A phenylalanine projecting from a helix, with arginines and aliphatic side chains nearby, distinguishes this site on the antitoxin VbhA domain-containing protein of the Rhizobium/Agrobacterium group. The binder is a nanobody. All structures and binding outcomes here are computed predictions, not measurements.

Target sequence: MSTDPETRRSIAQRALDRSITRGIPLKDDEAFMALLEQWIAGEIPMRVMRERYFSAVAQRIRDIADR

Starting nanobody: QVQLVESGGGMVQPGGSLRLSCAASGFTSDYLADSWVRRAPGKGPEWVSTIMEDGDLTSYADSVKGRFTISRDNAKNTLYLQMNSLKPEDTALYYCARVTFTESGRLRLHWGQGTQVTVSS

Numbering runs sequentially along each chain and follows no antibody scheme. In the starting model, the nanobody's CDR2 surrounds that phenylalanine, target Phe54, and reaches target Arg50. CDR1 meets target Arg22, Ile24 and Val57, while CDR3 and the framework cover the target helix from Arg60 to Ala65. Each candidate is compared with the parent sequence, the best design up to that point.

## Candidate 1: D30G

The CDR1 mutation D30G is predicted to stabilize the complex. Binder Asp30 forms a salt bridge with target Arg22 and rests against both Arg22 and Ile24. Glycine gives up these contacts and keeps only the hydrogen bond between its main chain and that of Arg22. The backbone pairing may be what matters, and a flexible glycine may adopt it with less strain. G30 is retained, so D30G enters the parent sequence.

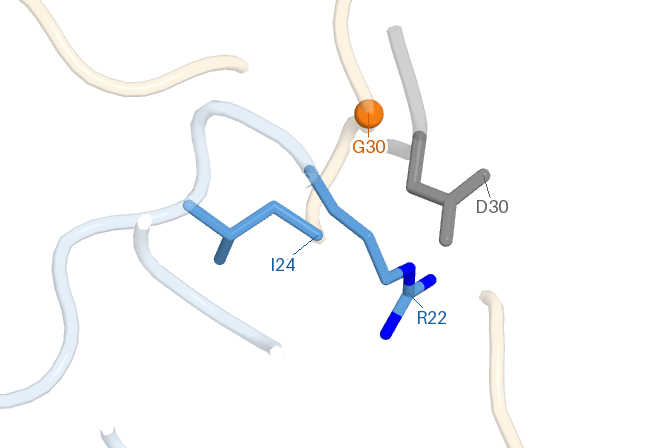
D30G beside target Arg22 and Ile24, with the old side chain in gray, the new residue in orange and target residues in blue. Only one of the repeated predictions is pictured each time, with dashes for its possible hydrogen bonds; the text goes by what most predictions agree on, which may be fewer bonds.

## Candidate 2: S59T

With S59T in CDR2, computed binding is essentially unchanged. Serine and threonine both lie against target Phe54, so the extra methyl group seems to be accommodated without benefit. The parent keeps Ser59.

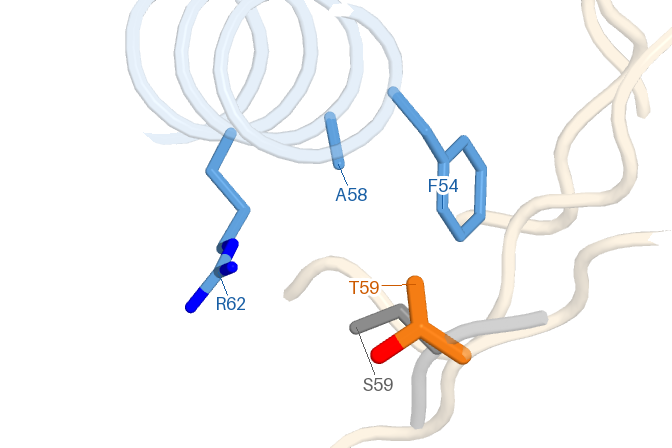
S59T with target Phe54, Ala58 and Arg62.

## Candidate 3: S59L

Computed binding goes down with S59L at the same position. Leucine still touches target Phe54, and binder Trp47 and Leu109 gain contacts with target Ala58 and Ile61, respectively. These distant changes suggest that a side chain larger than serine or threonine nudges the nanobody into a less favorable fit.

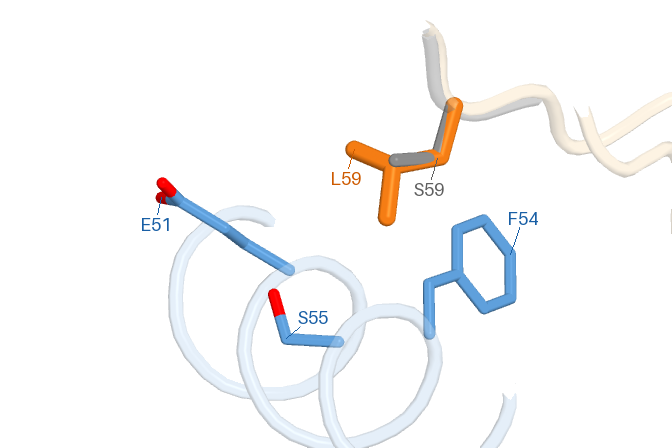
S59L near target Glu51, Phe54 and Ser55, with the old binder laid onto the new pose.

## Candidate 4: S29A

S29A, in CDR1, leaves predicted stability about where it was. Binder Ser29 only grazes target Arg22 and Gly23, and alanine just brushes Arg22. The hydroxyl appears to contribute little in this parent, and the mutation is not adopted.

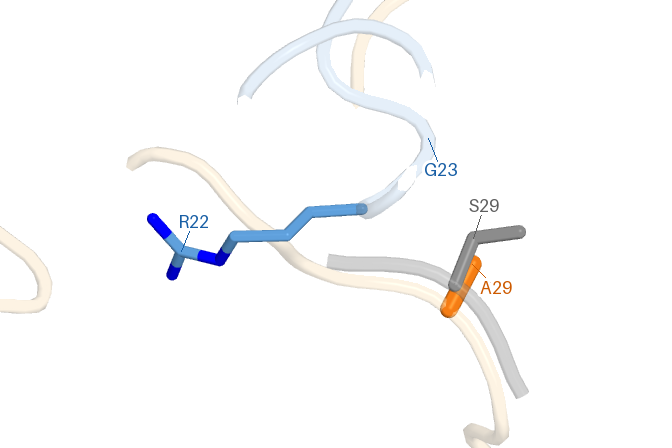
S29A beside target Arg22 and Gly23.

## Candidate 5: G55Y

Introducing G55Y into CDR2 is predicted to destabilize the complex. Binder Gly55 has no lasting contact with the target, whereas tyrosine leans on target Arg50. Glycine permits backbone angles that other residues find costly, so the new contact may come at the expense of the loop's shape. Gly55 stays.

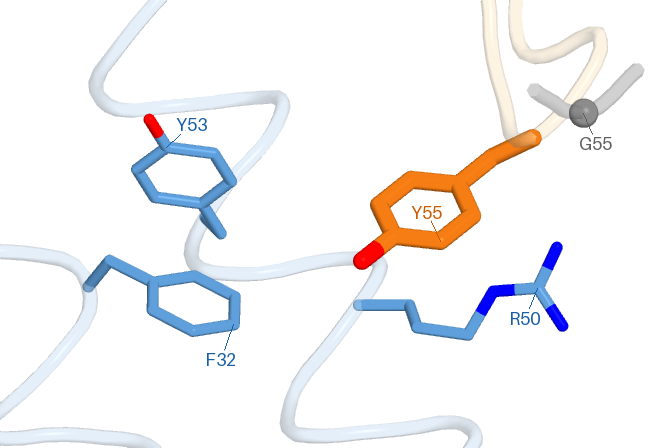
G55Y with target Phe32, Arg50 and Tyr53.

## Candidate 6: L32R

The CDR1 mutation L32R sends computed binding sharply down. Binder Leu32 makes a hydrophobic contact with target Val57, and arginine trades it for one with target Tyr53. A likely cost is that a long, charged side chain must shed water in a largely nonpolar patch without gaining a salt bridge. The parent is unchanged.

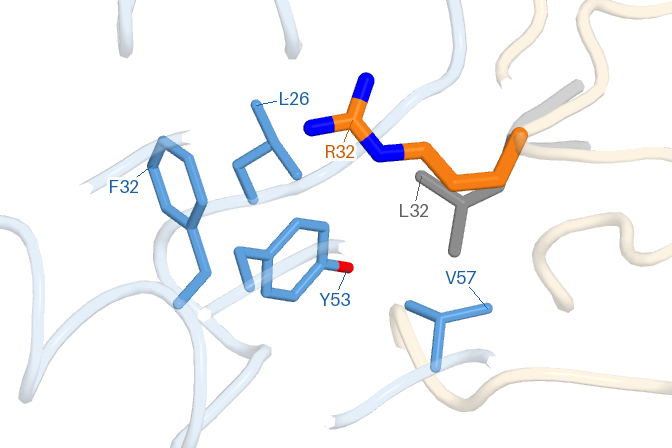
L32R among target Leu26, Phe32, Tyr53 and Val57.

## Candidate 7: L57I

L57I, in CDR2, lowers computed binding. In this parent's model, binder Leu57 touches target Phe54. Isoleucine touches both Phe54 and Arg50, and binder Leu109 gains a contact with target Ile61. The contacts do not explain the loss, although branching next to the backbone may suit the position less well than leucine's shape. Leucine is kept.

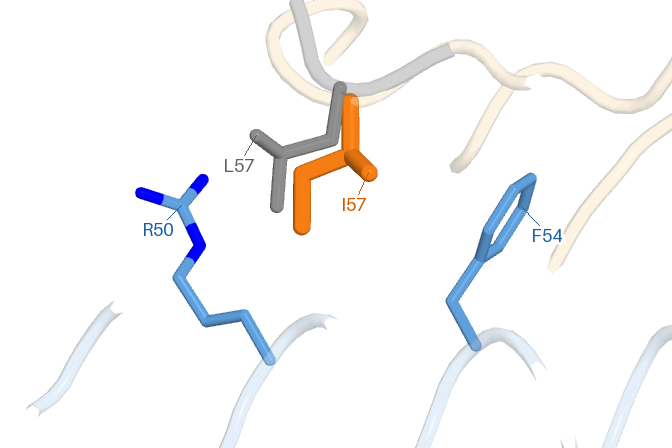
L57I near target Arg50 and Phe54, with the old binder superimposed on the new pose.

## Candidate 8: F101K

The complex is predicted to be less stable with F101K in CDR3. The ring of binder Phe101 spreads across target Ile24, Pro25, Leu26 and Asp29, of which lysine retains only Ile24 and Asp29. Binder Gly30 also loses its main-chain bond to target Arg22, though binder Gly105 gains a backbone hydrogen bond to target Arg60. This target loop seems to prefer a broad nonpolar surface to a positive charge, even with an aspartate close by. Phe101 remains.

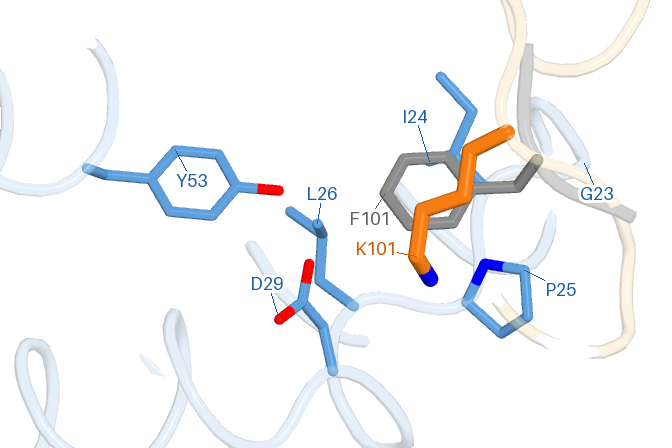
F101K with target Gly23, Ile24, Pro25, Leu26, Asp29 and Tyr53.

## Candidate 9: D54T

Computed binding goes up with D54T in CDR2. The salt bridge from binder Asp54 to target Arg50 becomes a hydrogen bond from threonine. Binder Asp56 already pairs with that arginine, so a neutral partner may preserve a polar contact while relieving repulsion between neighboring carboxylates. D54T joins D30G in the parent sequence.

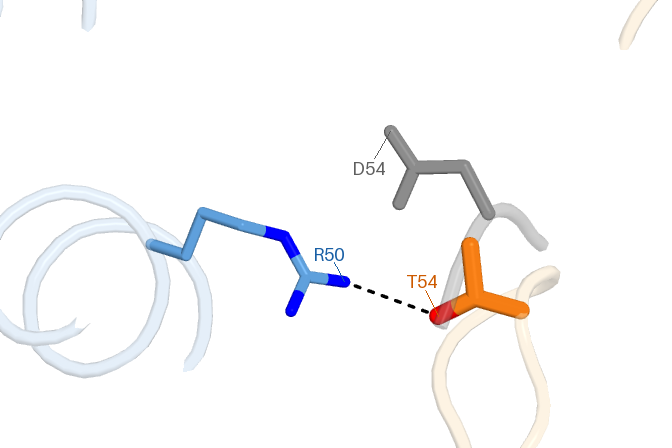
D54T beside target Arg50.

## Candidate 10: L32I

L32I, in CDR1, is predicted to stabilize the complex. The side chain's contact shifts from target Val57 to target Ile24. Elsewhere, the backbone of binder Gly105 gains a hydrogen bond to target Arg60, while binder Pro45 and Phe101 lose touch with target Ala65 and Leu26, respectively. Unlike arginine, isoleucine keeps the position nonpolar, and its shape may seat CDR1 better against the target loop. The mutation is carried forward.

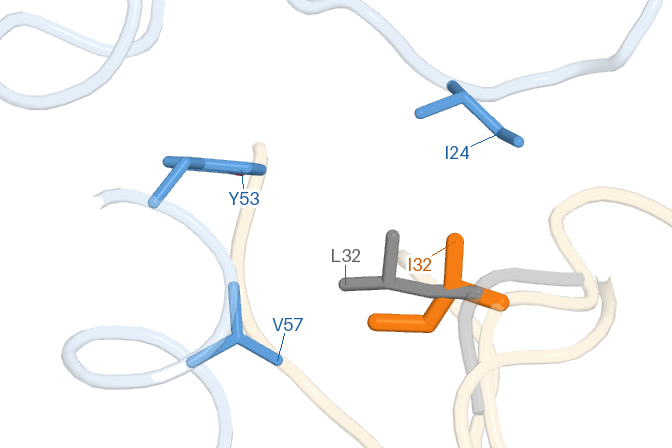
L32I with target Ile24, Tyr53 and Val57.

## Candidate 11: A33F

With A33F in CDR1, computed binding falls steeply. Binder Ala33 scarcely reaches target Ile61, whereas phenylalanine presses against target Tyr53, Phe54 and Val57. Hydrogen bonds disappear at both ends of the helix, from binder Thr54 to target Arg50 and from the backbone of binder Trp47 to target Asp66. Binder Pro45 also slips from target Arg67 to Ala65. The ring probably acts as a wedge where there is little room, and the parent keeps alanine.

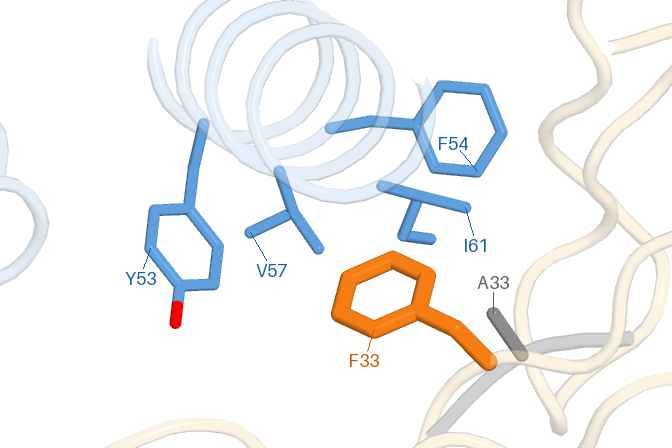
A33F among target Tyr53, Phe54, Val57 and Ile61.

## Candidate 12: D56I

The CDR2 mutation D56I is predicted to destabilize the complex. Binder Asp56 forms a salt bridge with target Arg50, but isoleucine finds no steady partner. Also lost are the links from binder Thr54 to target Arg50, binder Thr50 to target Phe54, and binder Glu53 to target Arg22. With position 54 now neutral, Asp56 may be the charge that anchors this loop, and it stays in the parent.

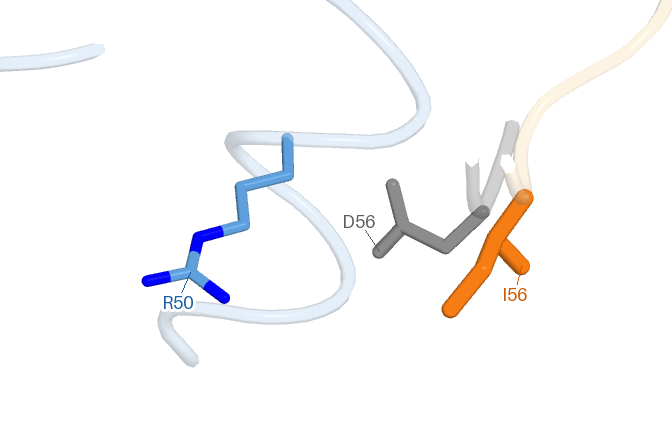
D56I beside target Arg50.

## Candidate 13: S35G

A large drop in computed binding follows S35G, at the end of CDR1. Binder Ser35 makes only glancing contact with target Ile61, and glycine has none that persists. Binder Trp47 and Gly105 lose their backbone hydrogen bonds to target Asp66 and Arg60, and binder Pro45 leaves target Arg67. New contacts from binder Ile32 to target Val57 and binder Phe101 to target Asp29 do not compensate. Serine, which is retained, may support the nanobody's own binding surface in a way that glycine cannot.

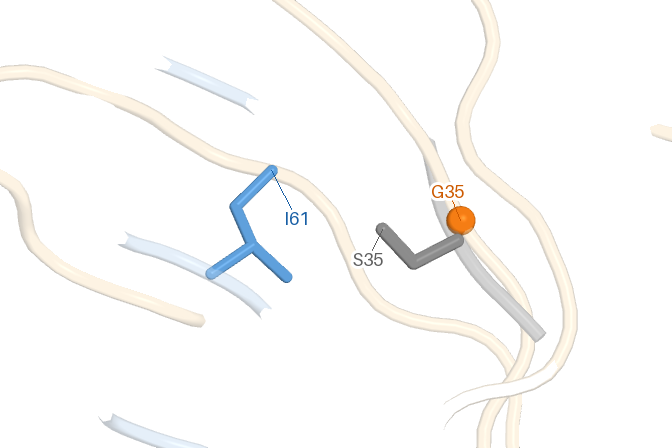
S35G near target Ile61.

## Candidate 14: L57E

L57E, in CDR2, is predicted to destabilize the complex severely. In the current parent, binder Leu57 nestles against target Arg50, Glu51 and Phe54, and glutamate keeps only Phe54. Among other rearrangements, binder Thr50 leaves that ring and binder Thr54 loses its hydrogen bond to target Arg50. A carboxylate is plausibly a poor cover for an aromatic ring and may be repelled by target Glu51. Leucine stays, having outranked both isoleucine and glutamate.

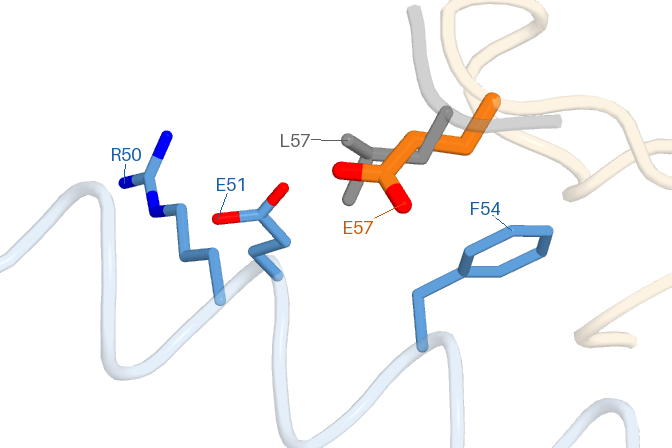
L57E with target Arg50, Glu51 and Phe54.

## Candidate 15: G30Y

Computed binding goes down when CDR1 carries G30Y. Tyrosine lies against target Arg22 and Ile24, but the main-chain bond that glycine makes with Arg22 is gone. Binder Ile32 loses target Ile24 and binder Glu53 loses its salt bridge to Arg22, although binder Phe101 regains target Leu26. Aspartate and tyrosine touch the same target residues and both trail glycine, suggesting that a side chain here gets in the way. Gly30 is kept.

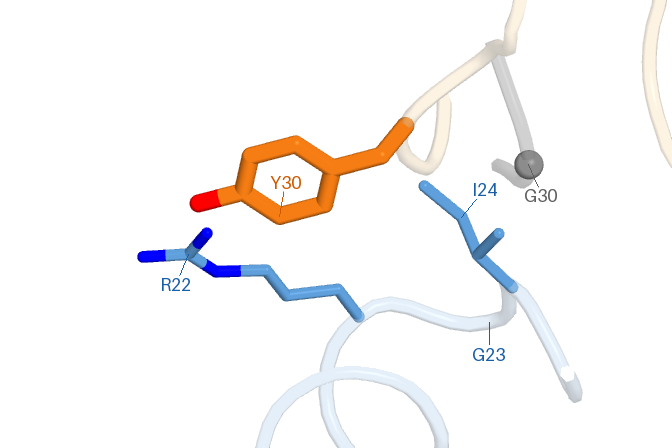
G30Y beside target Arg22, Gly23 and Ile24.

## Candidate 16: A33I

The CDR1 mutation A33I is predicted to make the complex far less stable. Where alanine only skims target Ile61, isoleucine engages target Phe54, Val57 and Ile61. Binder Ile32 moves from target Ile24 to Val57, binder Pro45 moves from target Arg67 to Ala65, and binder Trp47 loses its backbone bond to target Asp66. As with phenylalanine, added bulk seems to buy local contact by displacing the wider interface. Ala33 remains.

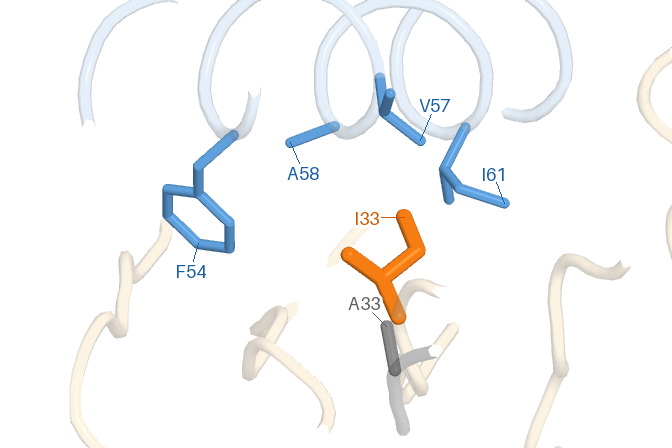
A33I among target Phe54, Val57, Ala58 and Ile61.

## Candidate 17: R106Q

R106Q, in CDR3, has no appreciable effect on computed binding. Both side chains make only marginal contact with target Arg60, so there is presumably little repulsion for the neutral one to relieve. The parent is unchanged.

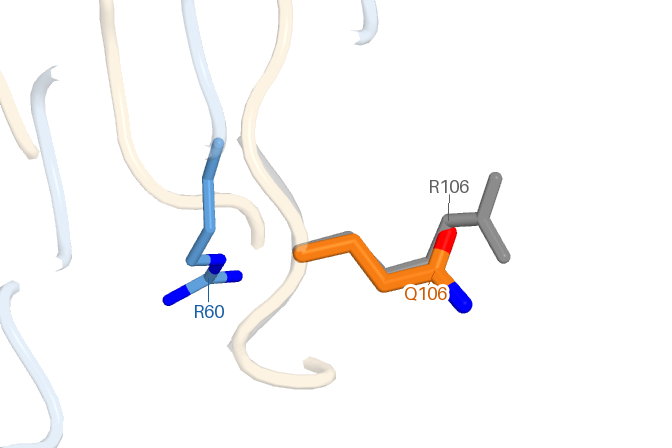
R106Q near target Arg60.

## Candidate 18: E53Q

Predicted stability holds about level with E53Q in CDR2. Binder Glu53 forms a salt bridge with target Arg22, which glutamine hardly reaches. The ion pair may gain little more than it costs to draw its charges away from water. The mutation is not carried forward.

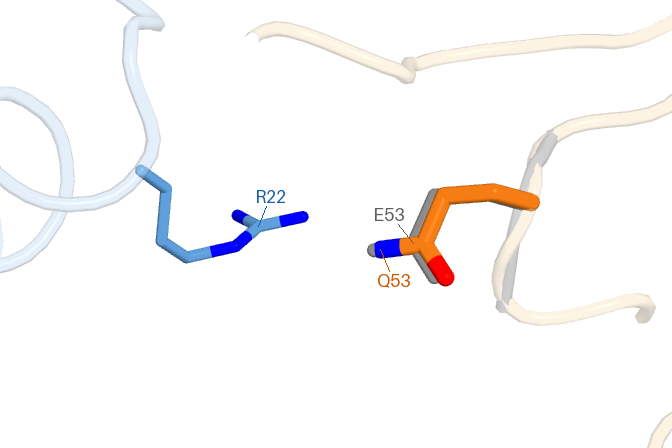
E53Q beside target Arg22.

## What the target wants from a binder

The best design overall is candidate 10, which combines D30G, D54T and L32I. Its computed binding is far above that of the starting nanobody, and its interface is modelled with confidence.

Final nanobody: QVQLVESGGGMVQPGGSLRLSCAASGFTSGYIADSWVRRAPGKGPEWVSTIMETGDLTSYADSVKGRFTISRDNAKNTLYLQMNSLKPEDTALYYCARVTFTESGRLRLHWGQGTQVTVSS

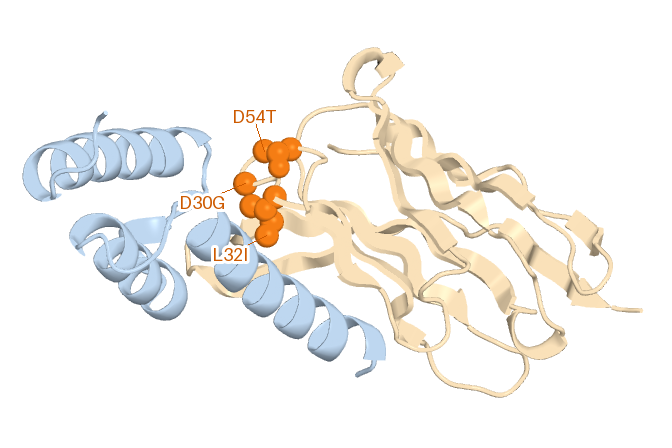
The whole final complex, with the target in pale blue, the binder in pale orange and the side chains that differ from the start as orange spheres.

The predictions favor a close, uncharged cover for target Phe54, supplied by binder Thr50, Met52, Leu57 and Ser59. Leucine is preferred at 57, and a small serine or threonine at 59. Target Arg50 is best served by aspartate at binder position 56 and neutral threonine at 54, with glycine between them. The target stretch from Arg22 to Pro25 favors backbone pairing with binder Gly30 and nonpolar contact with binder Ile32 and Phe101. Binder Val37, Pro45, Trp47, Val99, Gly105, Leu107 and Leu109 line the target from Arg60 to Arg67, although no candidate tests them.

The changes predicted to cost most are bulk at binder position 33, arginine at 32, glutamate at 57 and glycine in place of Ser35. Tyrosine at 30 or 55, isoleucine at 56 or 57, leucine at 59 and lysine at 101 are also disfavored, while positions 29, 53 and 106 tolerate the substitutions tried. Across this site, the predictions favor side chains that let the whole nanobody sit well on the target, even when a larger one would make more contacts of its own.